# Substitutions in a minibinder against a Bacillus FERM domain-containing protein

The target, a FERM domain-containing protein from Bacillus: MIPMLEYKDILNQTLEVELILGSMYFTIKDEYRRYVHCVFSRNRAREFMRILSNREMAELLDQGGDLLRIRPLNDGYFGIEIESKGMDKGFAIDKQQAQELSNWFQRVHKL

The starting minibinder: MEKTPLTPEQKEELQKFVRYVVRKYLQAKGKSKPTRKELDKLRKEGRKKLDKIQKDNEINVKGIDSDVKEVFENIYKELN

This is the structural model for those sequences.
């Protein structure tokens, strides 16, 4: 049982990362309660671990055509963006949150 | 014979998935809260998809109807 990761940023947005029925669900909720989602098979968890560990820029397309972008930023931050159906939302995580997220992917990978 | 076939873990997983489905619907409609009529429609549409999956894969999913209704009610309460 792997709990959901939930982060809030200074703009009062929420990033949720959750395992549901064998897939990893990324959700950004903005301050107006509007949502964007991206969904990947849990088999891709190791790919996310490498992206975070190597501080890589990555663009990942899900089966539904929604796009997740991960960009390394200054001071150990990462920018996470989700583009879905003409909506684009971004969320920044700090160095500690990135480590927690990497550990979360490791737990998913070990299932 | 009214016992749910879903374990607590399976019910929790279904609830996570239904929350996603409802949020995706709200995203498409530009809304923050669903009505009961909208959720009933989503539940019935989802039931049609489950019936198709049952037929295509020769599996029986009829024993989960009450669990599915309960899950949608829980999501309604959560969002309202």
């Amino acid at each position: 049982m792997i709990p959901m990761l939930e982060y809030k940023d200074i703009l009062n947005q929420t990033l949720e990362v959750e395992l549901i029925l064998g897939s990893m669900y990324f959700t950004i909720k903005d301050e107006y309660r509007r949502y964007v989602h991206c969904v990947f098979s849990r088999n891709r968890a190791r790919e996310f671990m490498r992206i975070l560990s190597n501080r890589e820029m990555a663009e990942l397309l899900d089966q539904g055509g929604d796009l997740l972008r991960i960009r390394p930023l200054n001071d150990g931050y990462f920018g996470i963006e989700i583009e879905s159906k003409g909506m684009d939302k971004g969320f920044a995580i700090d160095k500690q949150q990135a480590q927690e997220l990497s550990n979360w992917f490791q737990r998913v990978h070990k299932l | 014979m009214e016992k749910t076939p879903l374990t607590p873990e399976q019910k929790e997983e279904l609830q996570k998935f239904v929350r996603y489905v409802v949020r995706k619907y709200l995203q498409a409609k530009g809304k923050s809260k669903p009505t009961r009529k909208e959720l009933d429609k989503l539940r019935k549409e989802g039931r049609k998809k489950l019936d198709k999956i049952q037929k295509d894969n020769e599996i029986n999913v009829k024993g989960i109807d009450s669990d599915v209704k309960e899950v949608f009610e829980n999501i309604y309460k959560e969002l309202n």

All structures and binding outcomes here are computational predictions, not experimental measurements.

## Helix 1 along the target's strands

Each design is built on the best so far, called the reference, which at first is the starting sequence. Design 1 carries Glu13→Leu and Lys24→Leu and ranks far worse. In the reference, binder Glu13 lies against target Ile20 and Leu21 and hydrogen-bonds to the Leu21 backbone, while binder Lys24 forms a salt bridge with target Asp66. A leucine side chain can make neither polar interaction, but the variant has no reliable placement on the target, so the cause is uncertain.

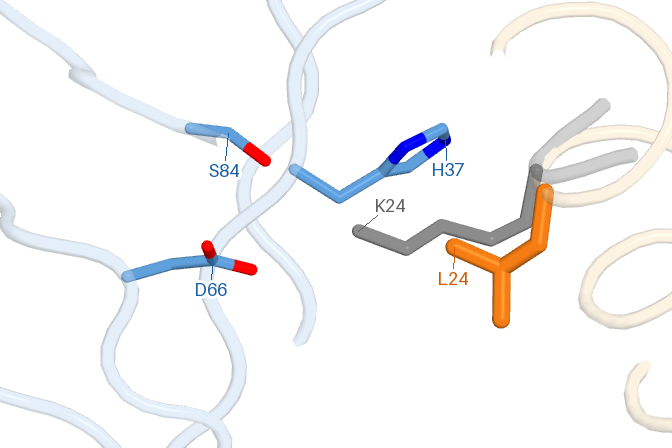
Lys24→Leu overlaid on the reference pose, with the old side chain in gray, the new one in orange, and target His37, Asp66 and Ser84 in blue. Only one of the repeated predictions is pictured each time, with dashes for its possible hydrogen bonds; the text goes by what most predictions agree on, which may be fewer bonds.

Design 2 combines Glu13→Asp with Arg23→Met, and predicted binding is greatly reduced. Aspartate keeps the charge at position 13 but has a shorter reach. Binder Arg23 rests on target Tyr35 and pairs with target Glu16, a salt bridge that methionine cannot form. No dependable complex emerges, and either substitution could be responsible.

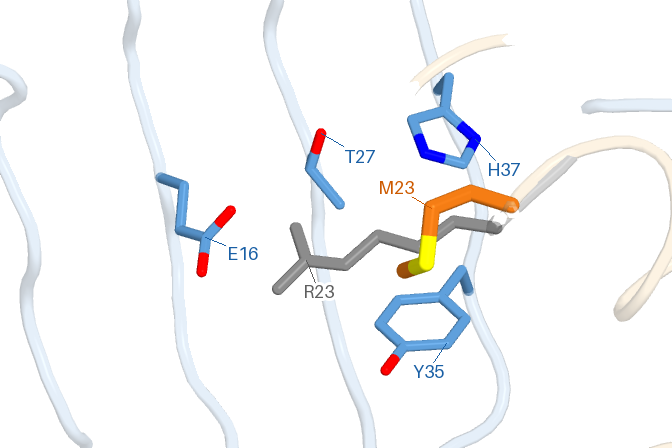
Arg23→Met overlaid on the reference pose, near target Glu16 and Tyr35.

With Lys24→Asp and Ile53→Thr, design 3 is expected to be a much stronger binder. The binder shifts on the target. In place of the lysine's salt bridge to target Asp66, Asp24 hydrogen-bonds to target Tyr35 and His37, and its backbone also bonds to Tyr35. Thr53, in helix 2, grazes target Leu21 and Ser23, whereas isoleucine had no lasting contact.

In the new pose, binder Tyr20 leaves target Val39, settles against Ile20 and Tyr35, and hydrogen-bonds to Thr27. Binder Arg23 loses its bridge to target Glu16, and binder Gln27 its bond to target Ser84. A short hydrogen-bond acceptor plausibly suits the polar groups of the target's tyrosine and histidine, although its effect cannot be separated from that of Thr53. Both substitutions are carried forward.

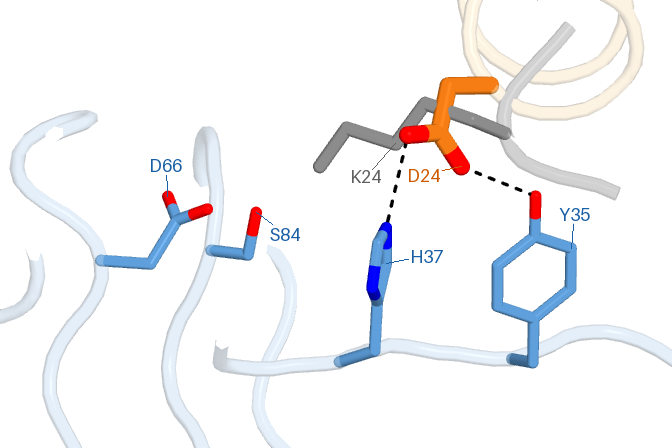
Lys24→Asp with target Tyr35, His37, Asp66 and Ser84.

## The target's Leu21 loop and aromatic patch

Design 4 introduces Glu13→Tyr and Asn57→Leu and is strongly disfavored by the calculation. Binder Asn57 hydrogen-bonds to the backbone of target Leu21 and Gly22, as well as to Ser23 and Ser41. Leucine is similar in size but lacks the amide, and tyrosine adds bulk beside the same loop. Either might account for the failure to find a convincing pose.

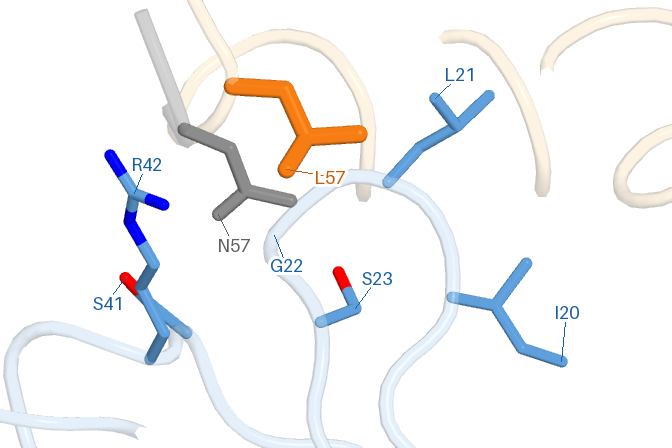
Asn57→Leu beside target Leu21, Gly22, Ser23 and Ser41.

Tyr20→Met and Glu58→Phe, in design 5, are predicted to diminish binding sharply. Binder Met20 still touches target Ile20, Tyr25 and His37 but gives up the tyrosine's contacts with Tyr35 and Thr27. Nearby, binder Asp24 loses a hydrogen bond to target Tyr35. Phe58 reaches target Leu21, which the glutamate did not, yet the pair is a net loss. A flexible chain may fill this aromatic patch less well than a flat ring.

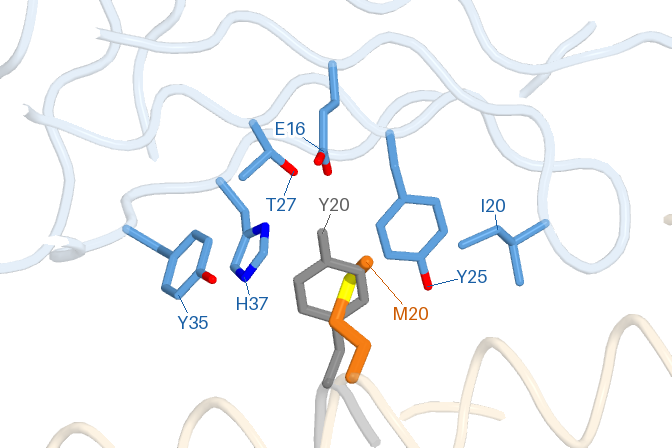
Tyr20→Met among target Ile20, Tyr25, Thr27, Tyr35 and His37.

Design 6, with Arg23→Leu and Val71→Ala, ranks better and becomes the reference. Binder Leu23 lies against target Tyr35, as arginine did. Because the arginine had already lost its salt bridge, leucine may supply the same packing without an unpaired charge. Position 71, in helix 3, makes no persistent target contact with either side chain, though an indirect contribution is possible. The gain comes despite the loss of the hydrogen bond from binder Tyr20 to target Thr27.

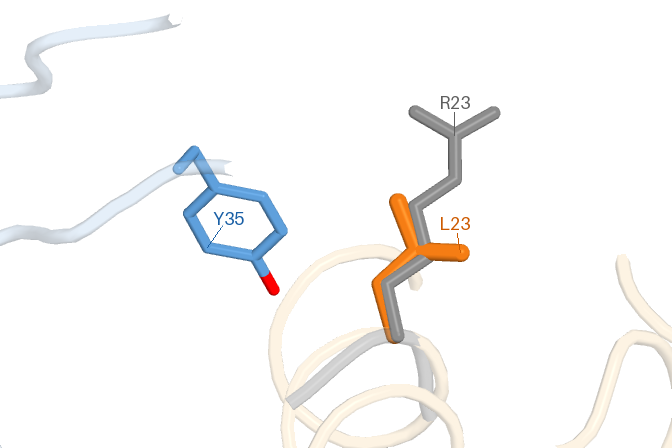
Arg23→Leu next to target Tyr35.

Design 7 pairs Leu14→Arg with Asn57→Arg and is expected to be a far weaker binder. Binder Leu14 only brushes target Leu21, whereas Asn57 is closely bonded to that loop and its neighbors. A long, charged arginine probably cannot reproduce the small amide's geometry, and a charge at position 14 could disturb the binder's own packing. The model cannot place the variant with any certainty.

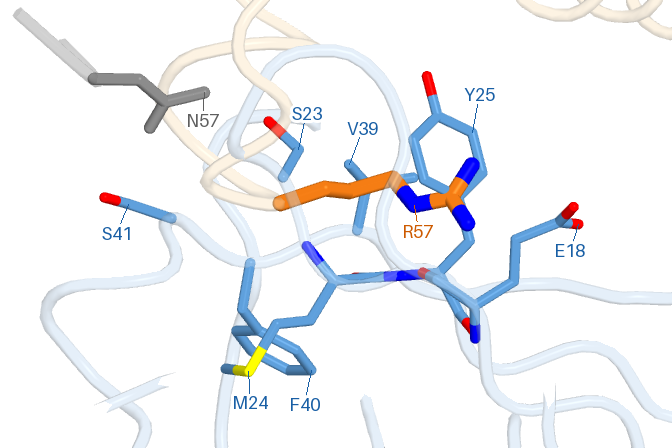
Asn57→Arg overlaid on the reference pose, near target Ser23, Tyr25, Val39 and Ser41.

For design 8, Glu13→Ile and Tyr20→Val, predicted binding is severely reduced. The ring of binder Tyr20 spans target Ile20, Tyr25, Tyr35 and His37, a surface that valine is presumably too small to cover. Both new residues also branch at the β-carbon, which tends to destabilize helices. With no trustworthy pose, these explanations remain inferences.

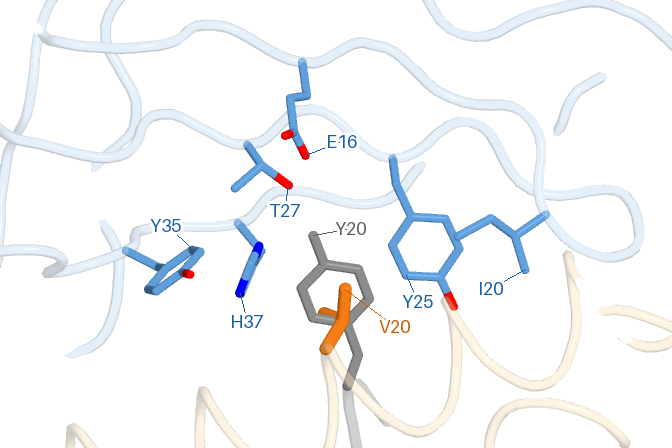
Tyr20→Val facing target Ile20, Tyr25, Tyr35 and His37.

Design 9 makes the substitutions Phe17→Ile and Gln27→Asn and ranks far below the reference. Binder Phe17 normally leans on target Leu21, while Gln27 lies along target Tyr35 and hydrogen-bonds to its backbone. The replacements remain hydrophobic and polar, respectively, yet the binding mode is no longer well defined. Shape or reach therefore seems to matter at one or both sites.

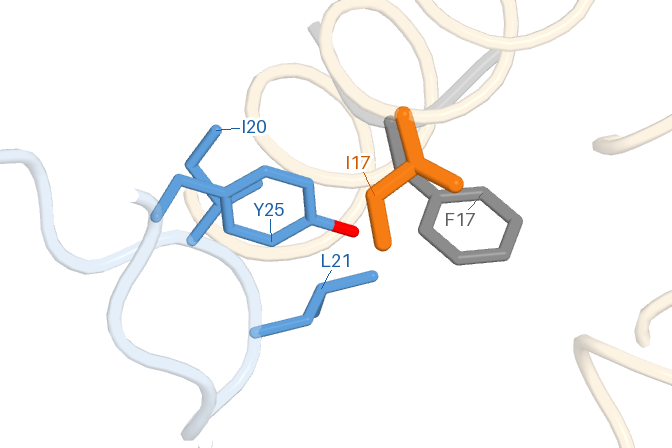
Phe17→Ile with target Ile20, Leu21 and Tyr25.

Asp24→Tyr and Asn57→Met together leave design 10 heavily disfavored. The pair alters separate polar anchors: the binder carboxylate that bonds to target Tyr35 and His37, and the amide at the target's Leu21 loop. Tyrosine is much larger than aspartate, and methionine is a poor hydrogen-bonding partner. No reliable complex is predicted, and the loss cannot be divided between the sites.

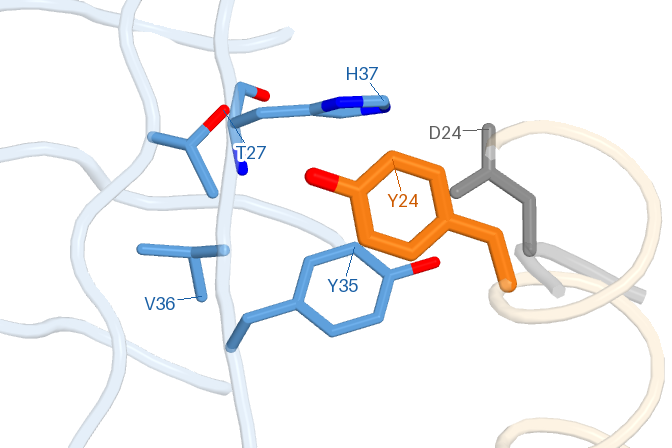
Asp24→Tyr overlaid on the reference pose, near target Thr27, Tyr35 and His37.

Design 11, bearing Glu13→Tyr and Asn57→Phe, is predicted to bind much more weakly. Both original binder residues hydrogen-bond to the backbone of target Leu21, and with rings in their place the binder finds no settled position. Although Leu21 has a hydrophobic side chain, the backbone around it probably needs compact polar partners.

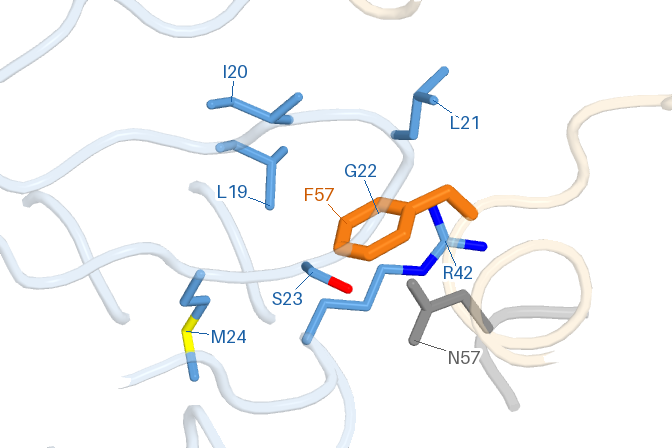
Asn57→Phe overlaid on the reference pose, beside target Leu21, Gly22, Ser23 and Arg42.

In design 12, Glu13→Gly and Ile75→Met leave predicted binding about unchanged, so the reference stays. Glycine loses the hydrogen bond to target Leu21 and only skims Ile20 and Leu21. Binder position 75 has no stable target contact before or after, while binder Asp56 gains hydrogen bonds to target Ser41 and Asn43 that may compensate. Glu13 thus appears dispensable here. Earlier losses involving it may reflect the particular replacement or the accompanying substitution.

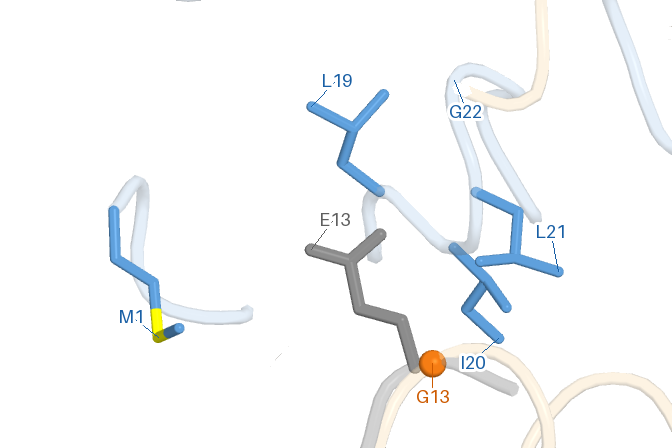
Glu13→Gly near target Met1, Ile20 and Leu21.

Design 13 joins Tyr20→Met to Gln27→Val and ranks much worse. Binder Tyr20 and Gln27 both contact target Tyr35 in the reference, and a valine side chain cannot replace glutamine's bond to the strand backbone. The variant's pose is unresolved. Met20 has now appeared in two poorly ranked designs, which suggests a preference for the ring, although neither tests it alone.

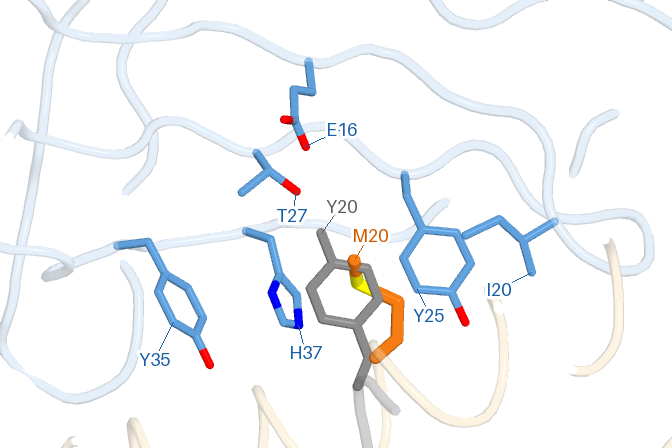
Tyr20→Met with target Ile20, Tyr25, Tyr35 and His37.

## The flanks of helix 1 and helix 2

Design 14 carries Lys16→Trp and Leu50→Phe, and predicted binding falls steeply. Binder Lys16 lies across target Glu18 and Ile20 and forms a salt bridge with Glu18. Tryptophan retains only the Ile20 contact. Binder Phe50 presses against target Leu21 more fully than leucine did. The lost charge pair is a plausible cause of the decline, though the larger residue at position 50 may also fit poorly.

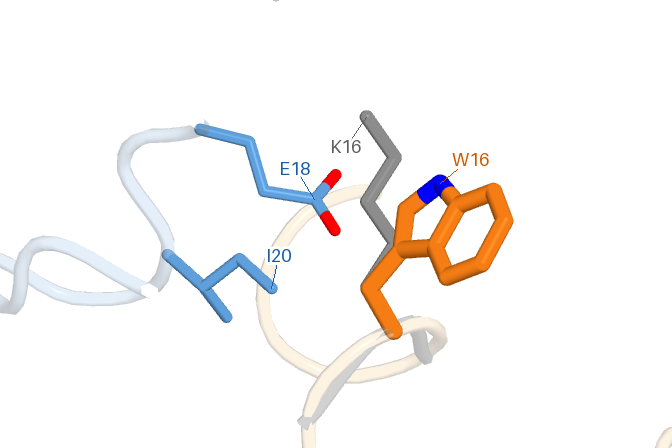
Lys16→Trp beside target Glu18 and Ile20.

Glu13→Leu and Gln27→Asp give design 15, which the calculation strongly disfavors. Leucine cannot supply a side-chain hydrogen bond to target Leu21. Aspartate is shorter than glutamine and lacks its hydrogen-bond donor, so it may be unable to engage the backbone of target Tyr35. The prediction offers no credible pose in which to check either idea.

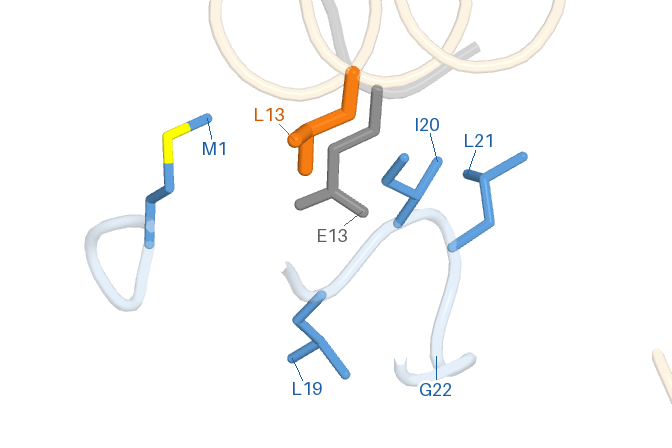
Glu13→Leu overlaid on the reference pose, near target Ile20, Leu21 and Gly22.

In design 16, Gln54→Leu and Asn80→Gln are predicted to boost binding, and both enter the reference. Neither binder position holds a steady contact with the target before or after, and the only contact gained is between binder Glu13 and target Ile20. Leucine might stabilize helix 2, but the contacts do not clearly explain the improvement.

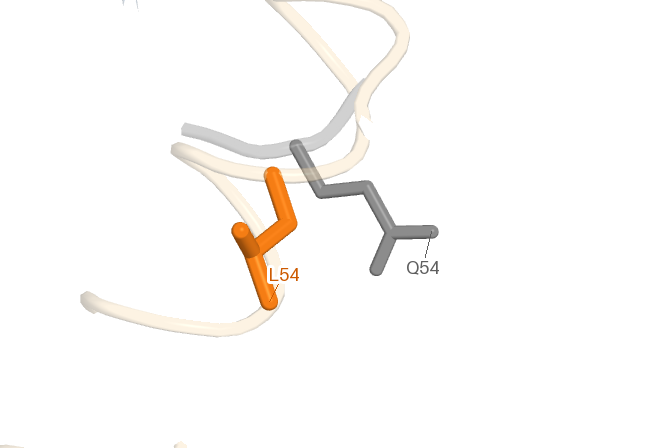
Gln54→Leu, with no target residue close enough to be drawn.

Design 17, with Glu13→Ser and Ile75→Met, ranks about level with the reference and is not carried forward. Serine keeps both the packing against target Leu21 and the hydrogen bond to its backbone, though not the contact with Ile20. Binder Met75 again has no regular partner on the target, and the backbone of binder Asn57 gains a bond to target Arg42. As with glycine, a small residue seems sufficient at position 13.

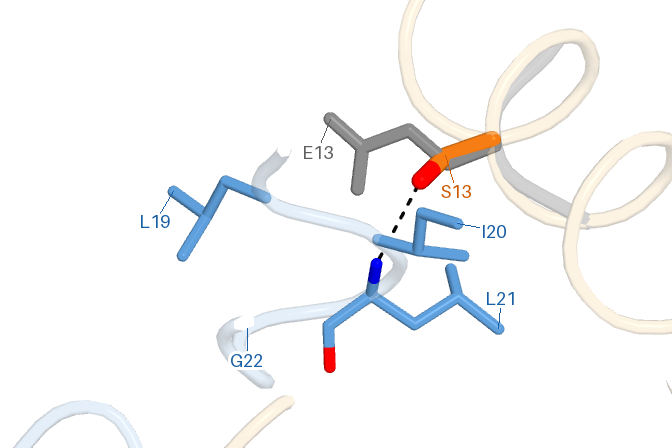
Glu13→Ser with target Ile20, Leu21 and Gly22.

Design 18 combines Pro34→Ala and Lys52→Ile and is expected to be a much weaker binder. Binder Lys52 hydrogen-bonds to target Gln63, which an isoleucine side chain cannot do. Binder Pro34 makes no consistent target contact but may shape the loop between helices 1 and 2. Either change could explain why the variant lacks a well-defined pose.

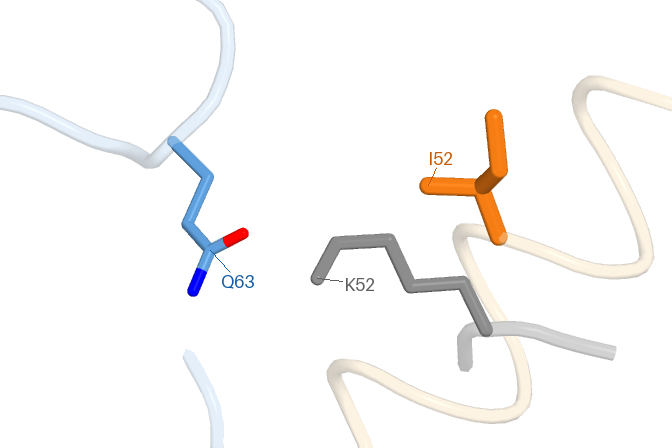
Lys52→Ile overlaid on the reference pose, near target Gln63.

## The whole interface

Design 16 is the best overall, ranking far above the start with a confidently predicted interface. It carries Arg23→Leu, Lys24→Asp, Ile53→Thr, Gln54→Leu, Val71→Ala and Asn80→Gln.

Its sequence: MEKTPLTPEQKEELQKFVRYVVLDYLQAKGKSKPTRKELDKLRKEGRKKLDKTLKDNEINVKGIDSDVKEAFENIYKELQ

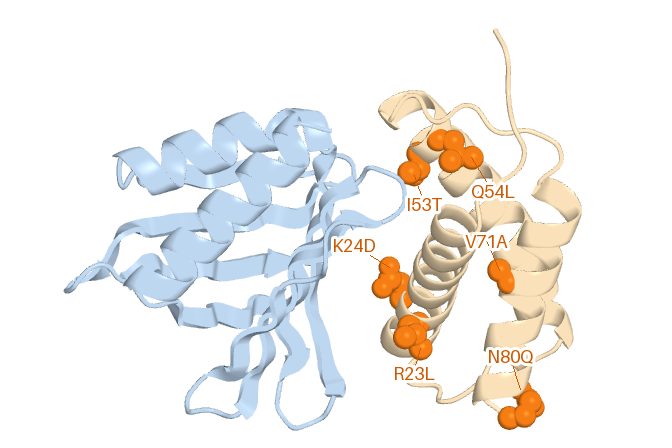
The final complex, with the target in pale blue, the binder in pale orange and the side chains that differ from the start as orange spheres.

Along the target's strands, the predictions favor a helix that mixes packing with well-placed polar groups. Binder position 20 suits an aromatic ring covering target Ile20, Tyr25, Tyr35 and His37. Around target Tyr35, the preferred binder residues are leucine at 23, a short acceptor such as aspartate at 24, and a glutamine long enough to reach the backbone at 27. A positive charge at binder position 16 complements target Glu18.

At the target's Leu21 loop, the predictions favor hydrophobic cover from binder Phe17 and Ile59, with the small amide of Asn57 bonding to the loop backbone and to target Ser23 and Ser41. Binder position 13 accepts glutamate, serine or glycine. Binder Lys52 adds a hydrogen bond to target Gln63, and binder Glu9 rests against target Met1.

The calculation disfavors designs that put bulky or nonpolar residues at binder positions 13, 24 or 57, remove the rings at 17 or 20, shorten Gln27, or trade Lys16 or Lys52 for hydrophobic residues. Because every substitution comes with a partner, each of these preferences is an inference. Together they suggest that extra hydrophobic contact is a poor exchange for the polar interactions that position the binder.